The target is a bacterial ATP-binding protein, with this sequence: MSGNRYDVTHNLENIVLNELIYLGYEVTVFDNRGRAIDFRATKGDKLYLIQVAYSVAEEKAYDREFSAFAGIDNTAKKIIITNDDIDYSTSTVYHYKLRDFLLMDEL

The starting binder is a nanobody, numbered sequentially along its chain: QVQLQESGGGLVQAGGSLRLSCAASGSISNFNNMDWDRQAPGKQRELVATISNAGTTIYADSVKGRFTISRDNAKNTVYLQMNSLKPEDTAVYYCNAIRRVSPVKLDLYWGQGTQVTVSS

The two are predicted to dock like this:
Amino acid sequence: MSGNRYDVTHNLENIVLNELIYLGYEVTVFDNRGRAIDFRATKGDKLYLIQVAYSVAEEKAYDREFSAFAGIDNTAKKIIITNDDIDYSTSTVYHYKLRDFLLMDEL
Amino acid sequence: QVQLQESGGGLVQAGGSLRLSCAASGSISNFNNMDWDRQAPGKQRELVATISNAGTTIYADSVKGRFTISRDNAKNTVYLQMNSLKPEDTAVYYCNAIRRVSPVKLDLYWGQGTQVTVSS
Repeated sequence: MSGNRYDVTHNLENIVLNELIYLGYEVTVFDNRGRAIDFRATKGDKLYLIQVAYSVAEEKAYDREFSAFAGIDNTAKKIIITNDDIDYSTSTVYHYKLRDFLLMDEL
Repeated sequence: QVQLQESGGGLVQAGGSLRLSCAASGSISNFNNMDWDRQAPGKQRELVATISNAGTTIYADSVKGRFTISRDNAKNTVYLQMNSLKPEDTAVYYCNAIRRVSPVKLDLYWGQGTQVTVSS
């Protein structure tokens, strides 16, 4: 695939990846029973699972992104990063606006 | 601080209905989201439904079309209408409130839970 076919989602994922590396996290991909989580990030004894999407306002997008966390216990902080104005945080998943994430010093 | 108290649980036959209520001791308008979670014995807690302060609702796949979450800010109460109940819906149901205190920090508030048992 040529560089000109690089989609908006991959750009957003790369922005988040570069920021996590800049902040000093070790980052890999995590696969939960065929439902890929974009990033697994660690620093010290802290573990983070991170989904990145432009938006989860559409039901199909929401279901796709959140189902990747299904069945994962509370040992990891579960984070979704999007450009939505609505706060999609739940009791088990933290929603960060991309803009806020890029200004953070830590997760 | 705000306390949450669930009610409306009980024993019901499959195909039946229950309505859960979650009464808050203070204003719920300050919370970003309110949830219903459930936990069956020996299983992990799972999200059932969530409602934002803007009224946006999200449901777990297992309950879509059967359950409805709603909130009444004037009464400081959140409801879960549960229709077409199945034995697999048997669990303790918890009401939760979520307040964002910073971009990375949430205050979480839980109720004590109410038992729902669905017999076949």

All structures and binding outcomes described here are computed predictions, not measurements.

The first variant has tryptophan in place of Asn33, leucine in place of Pro103 and lysine in place of Leu108. In a word, its predicted binding is worse than that of the starting design. Asn33, in CDR1, hydrogen-bonds to the backbone of target loop residues Asp87 and Ser89. In CDR3, Pro103 rests against the target's Asp100 and Leu108 grazes its Ser91. A bulky indole may not fit where a small amide meets backbone, but the variant has no reliable placement, and the three effects cannot be separated.

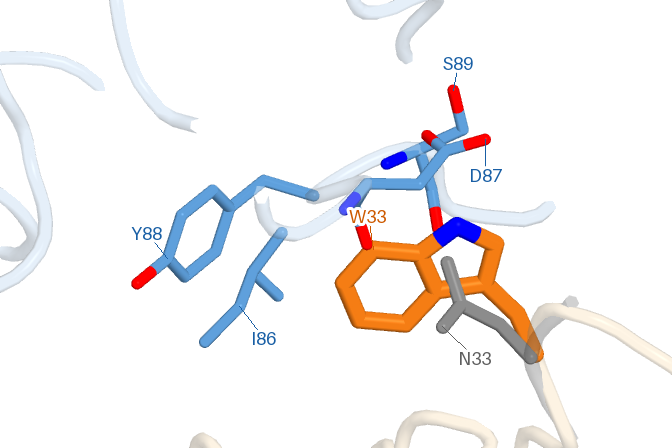
Tryptophan at binder position 33, overlaid on the earlier pose near target residues 86 to 89, with the old side chain gray, the new one orange and the target's residues blue. Here and below, any dashes link polar atoms that lie close in one sampled model; only those that persist from model to model count as bonds in the text.

Modeled next are isoleucine in place of Thr56, lysine in place of Arg100, glycine in place of Pro103 and threonine in place of Leu108, and together they appear to impair binding. Arg100, in CDR3, forms a salt bridge with the target's Asp87 and hydrogen-bonds to its Ser89 and His95 backbone. Lysine keeps the charge but has less capacity for hydrogen bonding, while glycine may loosen the loop. No dependable pose emerges to test either idea.

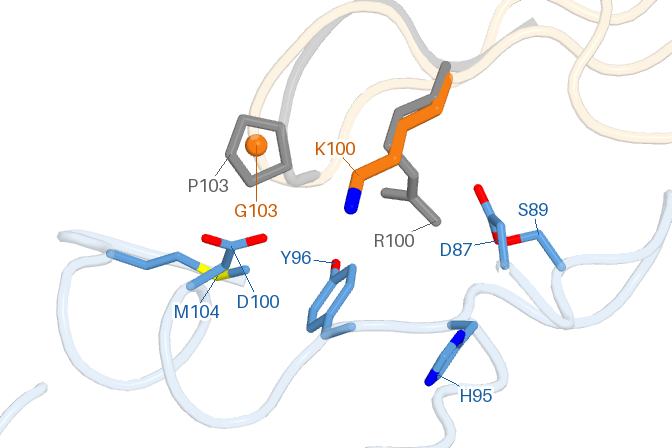
Binder Lys100 and Gly103, overlaid on the earlier pose near target Asp87, Ser89, His95 and Asp100.

Per the model, asparagine in place of Arg100, serine in place of Pro103 and tyrosine in place of Leu106 probably weaken recognition of the target. Asparagine is short and neutral, so it cannot reproduce the salt bridge to target Asp87. Tyrosine also adds bulk where Leu106 lies against target Tyr94. The variant's position on the target is uncertain.

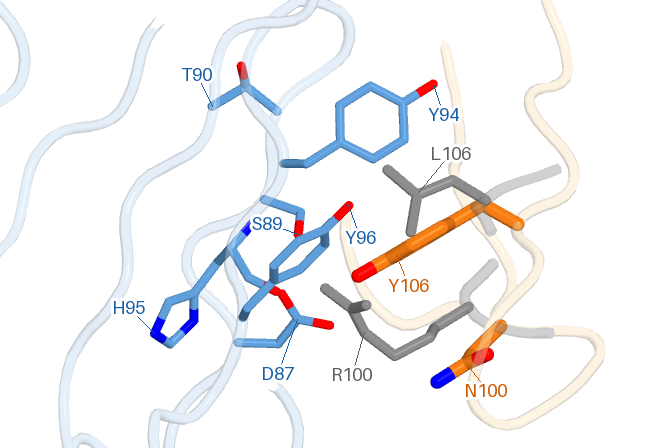
Binder Tyr106 and Asn100, overlaid on the earlier pose near target Asp87, Ser89, Tyr94 and His95.

For threonine in place of Ser52, glycine in place of Val104 and valine in place of Leu108, the one-word prediction is worse. Ser52, in CDR2, has no stable contact to lose, and Leu108 has only a slight one. Val104, in CDR3, nestles against the target's Tyr96 and Met104, so removing its side chain is a plausible cause, though the model cannot place this variant with confidence.

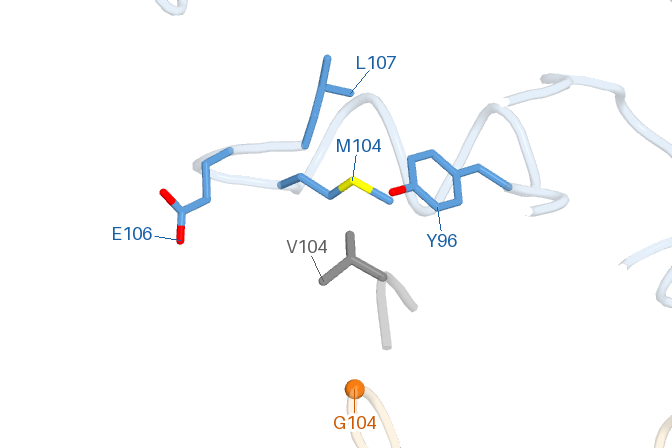
Binder Gly104, overlaid on the earlier pose near target Tyr96 and Met104.

The next model has isoleucine in place of Pro103, phenylalanine in place of Val104 and asparagine in place of Leu106, and binding appears to suffer. The original residues lie against target Asp100, Met104 and Tyr94, respectively. Losing proline's rigidity or enlarging the valine could disturb this part of CDR3, but without a clear pose neither can be singled out.

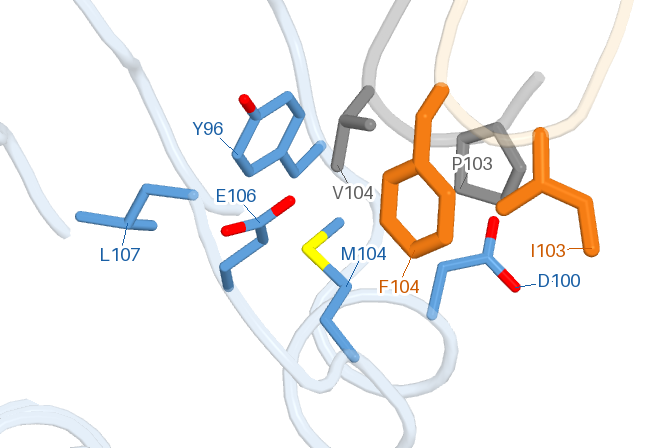
Binder Phe104 and Ile103, overlaid on the earlier pose near target Tyr96, Asp100 and Met104.

According to the model, lysine in place of Asn32, leucine in place of Asp35, phenylalanine in place of Pro103 and methionine in place of Leu108 probably impair recognition. Asp35, in CDR1, hydrogen-bonds to the backbone of target Ser91, which a leucine side chain cannot do. Lysine might seem a good partner for target Asp87, which Asn32 brushes, but no trustworthy complex forms to show such a pairing.

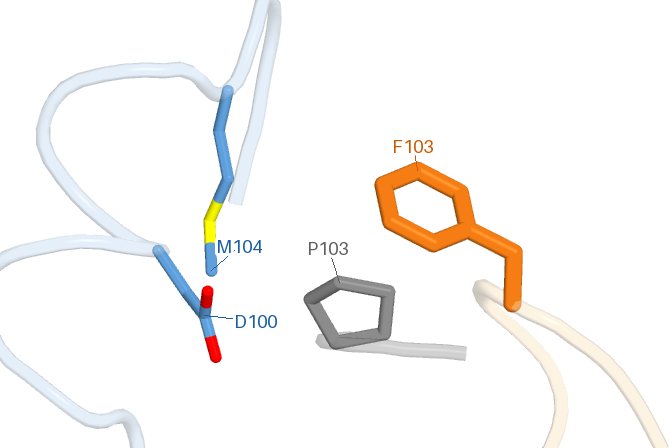
Binder Phe103, overlaid on the earlier pose near target Asp100 and Met104.

Summed up in a word, the prediction for glutamine in place of Ile98, arginine in place of Val104 and methionine in place of Leu106 is worse. Ile98, in CDR3, packs against target Thr90 and Ser91. The mutations at 98 and 104 trade compact hydrophobic groups for flexible polar ones that are costlier to bury, which may be why no pose is well defined.

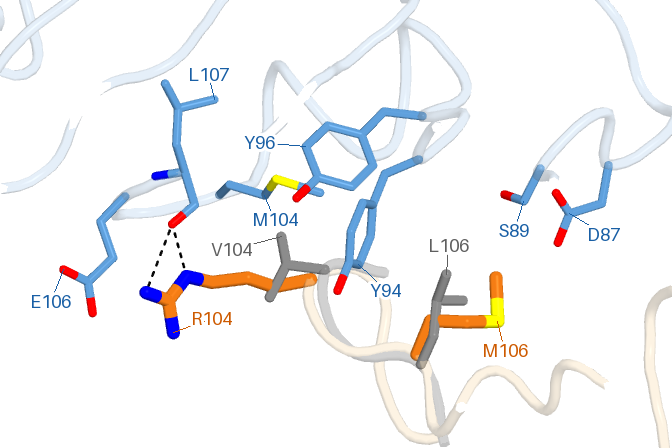
Binder Arg104 and Met106 near target Tyr94, Tyr96 and Met104.

Modeled alone, isoleucine in place of Thr56 appears to enhance binding. The old and new CDR2 side chains both only graze target Ile86, although the binder's Asn32 gains a hydrogen bond to target Asp87. The local contacts do not explain the improvement. This mutation also appeared in the second variant, where its companions presumably masked its benefit. Ile56 is carried forward in the best design so far.

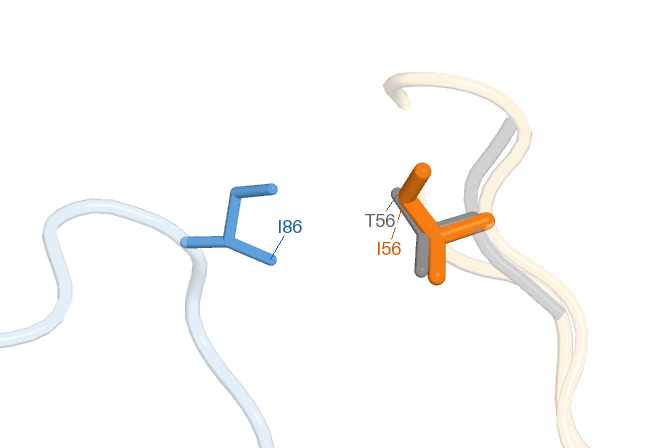
Binder Ile56 near target Ile86.

Per the model, glycine in place of Val104 probably impairs recognition severely. The packing against target Tyr96 and Met104 has no side chain left to supply it, and the model loses confidence in the pose. Because this mutation stands alone, it shows that the valine matters, perhaps both by covering a hydrophobic patch and by restraining CDR3.

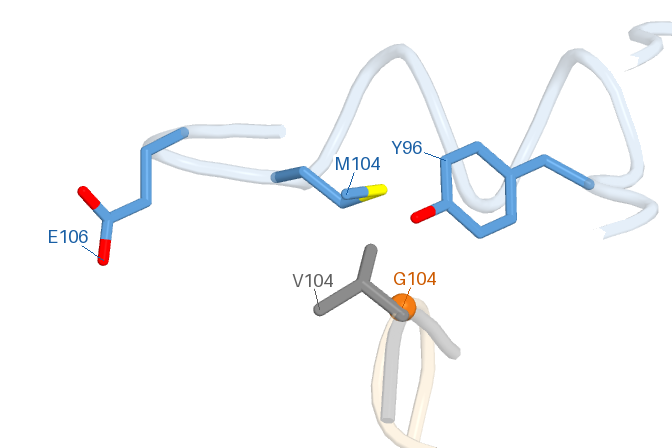
Binder Gly104 near target Tyr96 and Met104.

With serine in place of both Asp35 and Asn96, aspartate in place of Arg100 and phenylalanine in place of Leu106, the prediction is, in short, far worse. Aspartate puts a negative charge where arginine pairs with the target's negative Asp87. The two serines also shorten side chains that meet target Ser91. Charge repulsion is a likely contributor, though there is no reliable structure to confirm it.

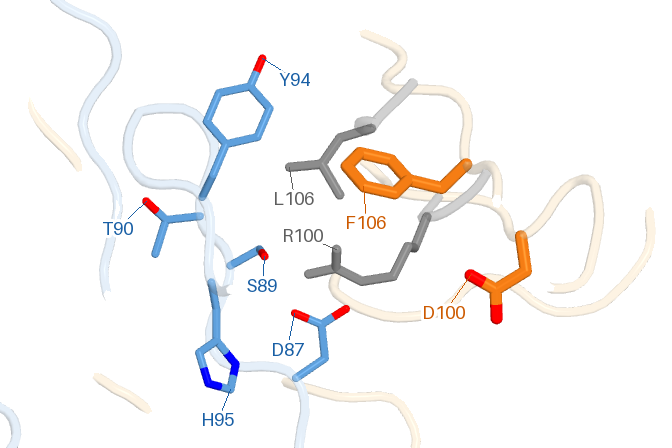
Binder Phe106 and Asp100, overlaid on the earlier pose near target Asp87, Ser89, Tyr94 and His95.

This case models threonine in place of Ser52, serine in place of Ala54, tyrosine in place of Ile58 and isoleucine in place of Leu108, which together appear to strengthen binding. Tyr58, in CDR2, keeps the packing against target Tyr62 and Tyr88 and adds a hydrogen bond to the backbone of target Ala57. Thr52 now brushes target Ile86 and Asp87, Ile108 sits more firmly on target Ser91, and Ser54 makes no lasting contact. Elsewhere, the binder's Gln44 gains hydrogen bonds to target Asn74, and its Thr50 meets target Thr90. An aromatic ring plausibly suits this tyrosine-rich surface, but the credit belongs to the set, and all four mutations are kept.

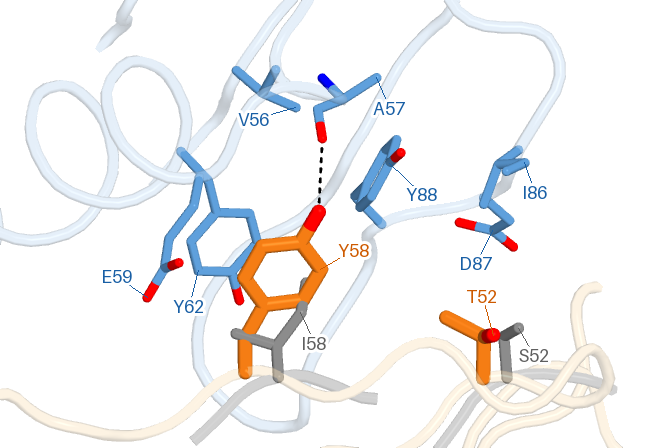
Binder Tyr58 and Thr52 near target Ala57, Tyr62, Ile86, Asp87 and Tyr88.

In the model, valine in place of Asn32 probably damages recognition badly. In the best design so far, Asn32 makes only glancing contact with target Asp87, yet the variant has no convincing pose. That contact alone does not explain so large a loss. A branched, nonpolar side chain may suit neither the acidic neighbor nor the shape of CDR1.

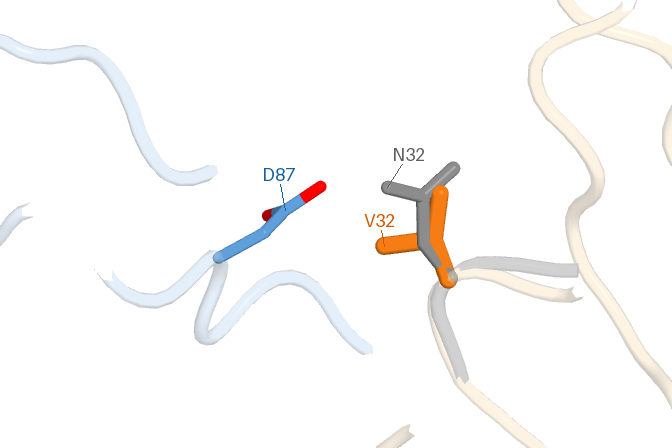
Binder Val32, overlaid on the earlier pose near target Asp87.

For leucine in place of Ile56, serine in place of Lys105 and threonine in place of Leu106, the prediction is, put briefly, far better. Whereas Ile56 only grazes target Ile86, Leu56 packs against target Ala57, Glu58, Glu59 and Tyr62, where a loop runs into a helix. The binder's Asn32 now rests on target Ile86 and hydrogen-bonds to the Asp87 backbone, and its Asn33 packs against target Tyr88.

Position 105 has no steady contact before or after. Thr106 gives up leucine's packing on target Ser89 and Tyr94 and only skims Asp87 and Ser89, so that packing seems dispensable here. Leu56 is the most visible gain, although its effect is not isolated. All three mutations join the best design so far.

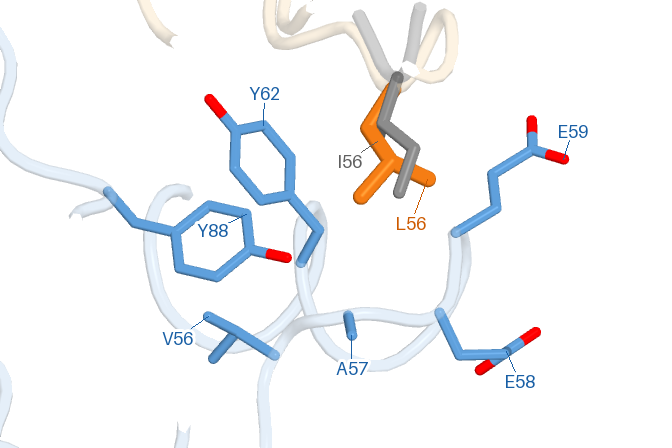
Binder Leu56 near target Ala57, Glu58, Glu59 and Tyr62, with the earlier binder overlaid on this variant's pose.

Modeled here is arginine in place of Asn32, and it appears to impair binding greatly. Arginine still packs against target Ile86, but it loses the hydrogen bond to the Asp87 backbone and forms no salt bridge in return. The binder's Asn33 and Arg100 also lose contacts with target Ser89. As with valine, the inference is that this site prefers a small polar amide, even with an acid nearby.

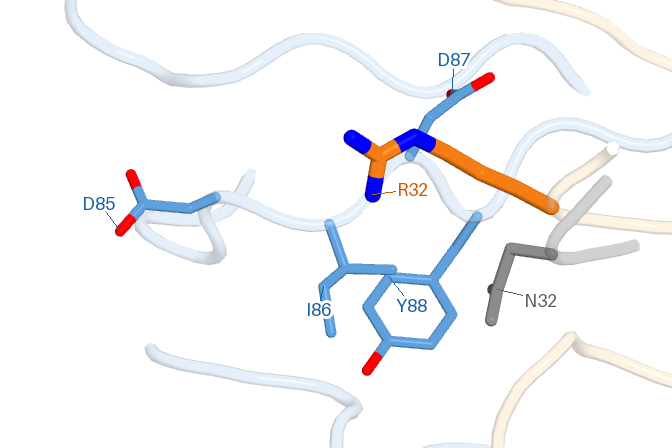
Binder Arg32 near target Asp85, Ile86, Asp87 and Tyr88.

Per the model, valine in place of Ile108 probably weakens recognition sharply. Both side chains touch target Ser91 only lightly in this pose, so the local contact offers no explanation. The losses are in CDR1, where Asn32 lets go of target Ile86 and Asp87, and Asn33 of target Ser89. Isoleucine's extra carbon may help position the binder's loops indirectly.

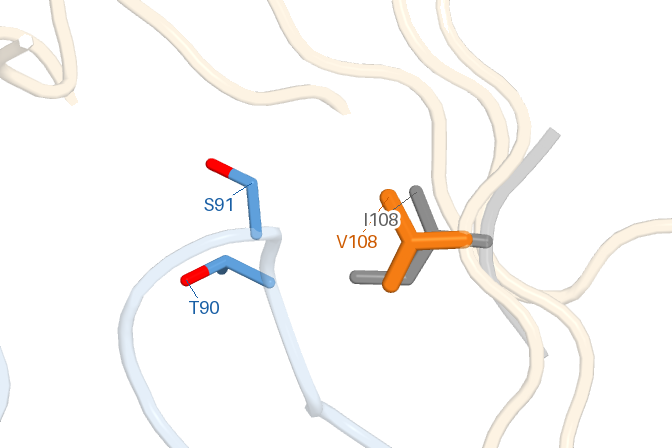
Binder Val108 near target Thr90 and Ser91.

In a word, phenylalanine in place of Tyr58 is predicted to be neutral. Either ring packs against Tyr62, Phe66 and Ser67 on the target's helix. The earlier hydrogen bond to target Ala57 is already absent from the best design so far, which suggests that the ring matters more than its hydroxyl. With no clear gain, Tyr58 stays.

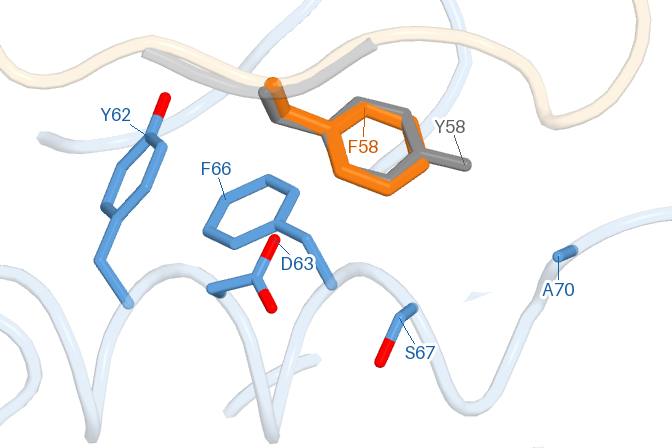
Binder Phe58 near target Tyr62, Phe66 and Ser67.

The next model combines asparagine in place of Asp35, serine in place of Thr52 and methionine in place of both Asn96 and Arg100, and binding appears much weaker. Asp35 by now hydrogen-bonds to both the backbone and side chain of target Ser91, and Thr52 packs against target Tyr62 and Tyr88. The mutations remove a charge from the former and a methyl group from the latter, while methionine cannot make arginine's salt bridge. Any of these could contribute, and the pose is unresolved.

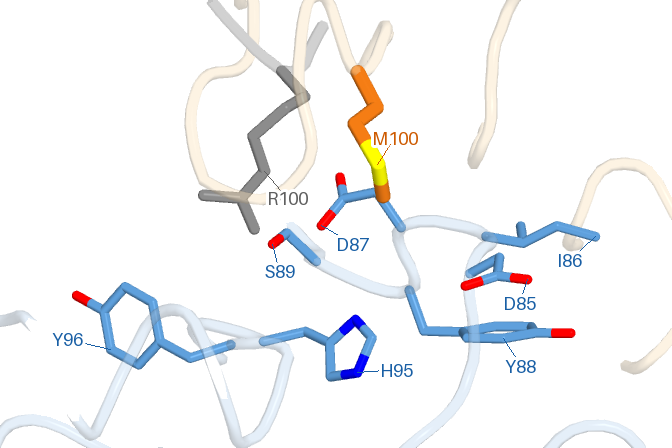
Binder Met100, overlaid on the earlier pose near target Asp87, Ser89 and His95.

By the model's account, serine in place of Ile98, tyrosine in place of Arg100 and isoleucine in place of Val104 probably impair recognition heavily. Serine offers little to replace Ile98's packing on target Ser89 and Thr90, and tyrosine has no positive charge for target Asp87. No credible complex results, so the milder change beside target Met104 cannot be judged separately.

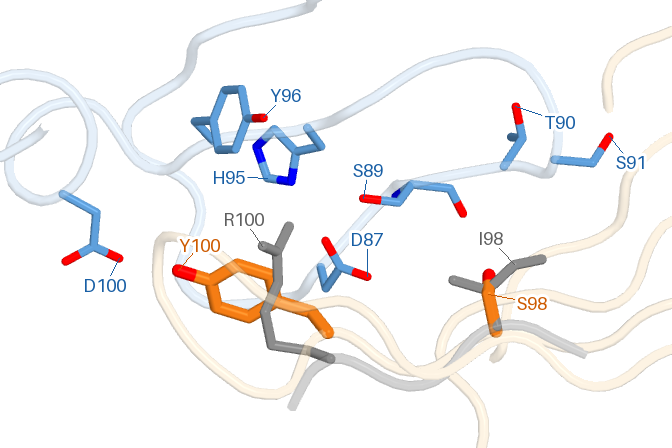
Binder Tyr100 and Ser98, overlaid on the earlier pose near target Asp87, Ser89, Thr90 and His95.

For serine in place of Asn32, phenylalanine in place of Tyr58, threonine in place of Ile98 and lysine in place of Arg100, the short prediction is far worse. The pose shifts. Ser32 hydrogen-bonds to the side chain of target Asp87 instead of its backbone and leaves Ile86. Lys100 keeps the salt bridge and the bond to target His95, but neither it nor Thr98 retains contact with target Ser89. The binder's Asn33, Gln44 and Thr50 also lose some packing. Phe58 keeps its contacts and is neutral alone, so the other three mutations are the likelier cause.

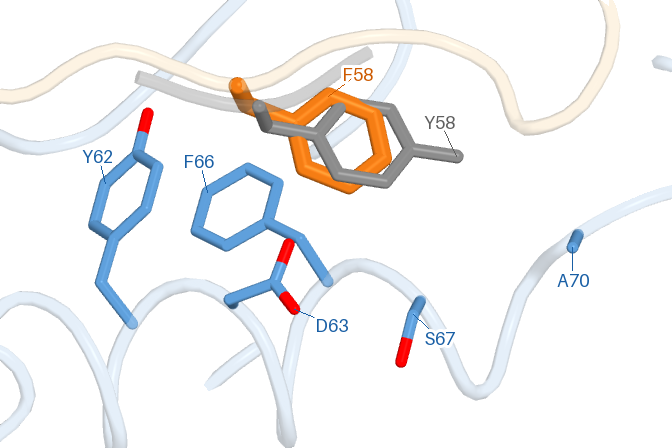
Binder Phe58 near target Tyr62, Phe66 and Ser67.

The best design overall carries Thr52, Ser54, Leu56, Tyr58, Ser105, Thr106 and Ile108. It is predicted to bind far better than the starting design, with a confidently modeled interface.

Its sequence is: QVQLQESGGGLVQAGGSLRLSCAASGSISNFNNMDWDRQAPGKQRELVATITNSGLTYYADSVKGRFTISRDNAKNTVYLQMNSLKPEDTAVYYCNAIRRVSPVSTDIYWGQGTQVTVSS

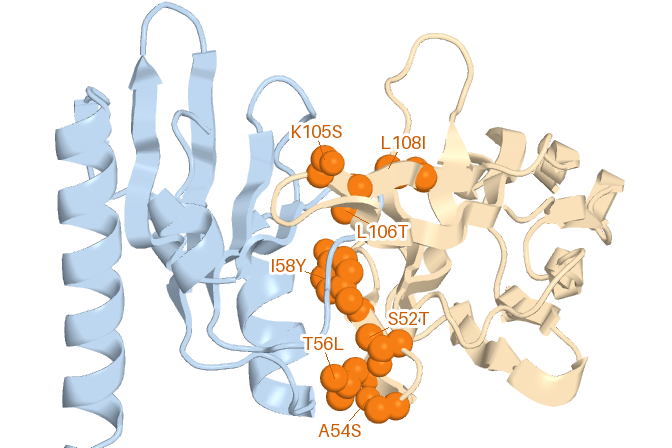
The whole final complex, with the target pale blue, the binder pale orange and the side chains that differ from the start shown as orange spheres.

The predictions favor a binder that grips the target's loop from Ile86 to Ser91 with precisely sized side chains. Asn32, Asp35 and Asp37 supply hydrogen bonds, Asn33 and Ile98 supply packing, and Arg100 pairs with target Asp87 while reaching Ser89 and His95. Every variant that replaces this arginine fares worse, though always alongside other mutations. Against the target helix bearing Tyr62 and Phe66, the favored residues are Thr52, Leu56 and an aromatic ring at 58, either tyrosine or phenylalanine. Pro103 and Val104 cover target Asp100 and Met104. Framework residues complete the interface, with Gln44 bonding to target Asn74, and Asp61 and Lys64 forming salt bridges to target Arg35 and Asp63.

The clearest changes to avoid are valine or arginine at binder position 32, glycine at 104 and valine at 108, each of which alone causes a large predicted loss. The predictions also favor caution with residues that hardly touch the target, since even a small change there can unsettle contacts elsewhere.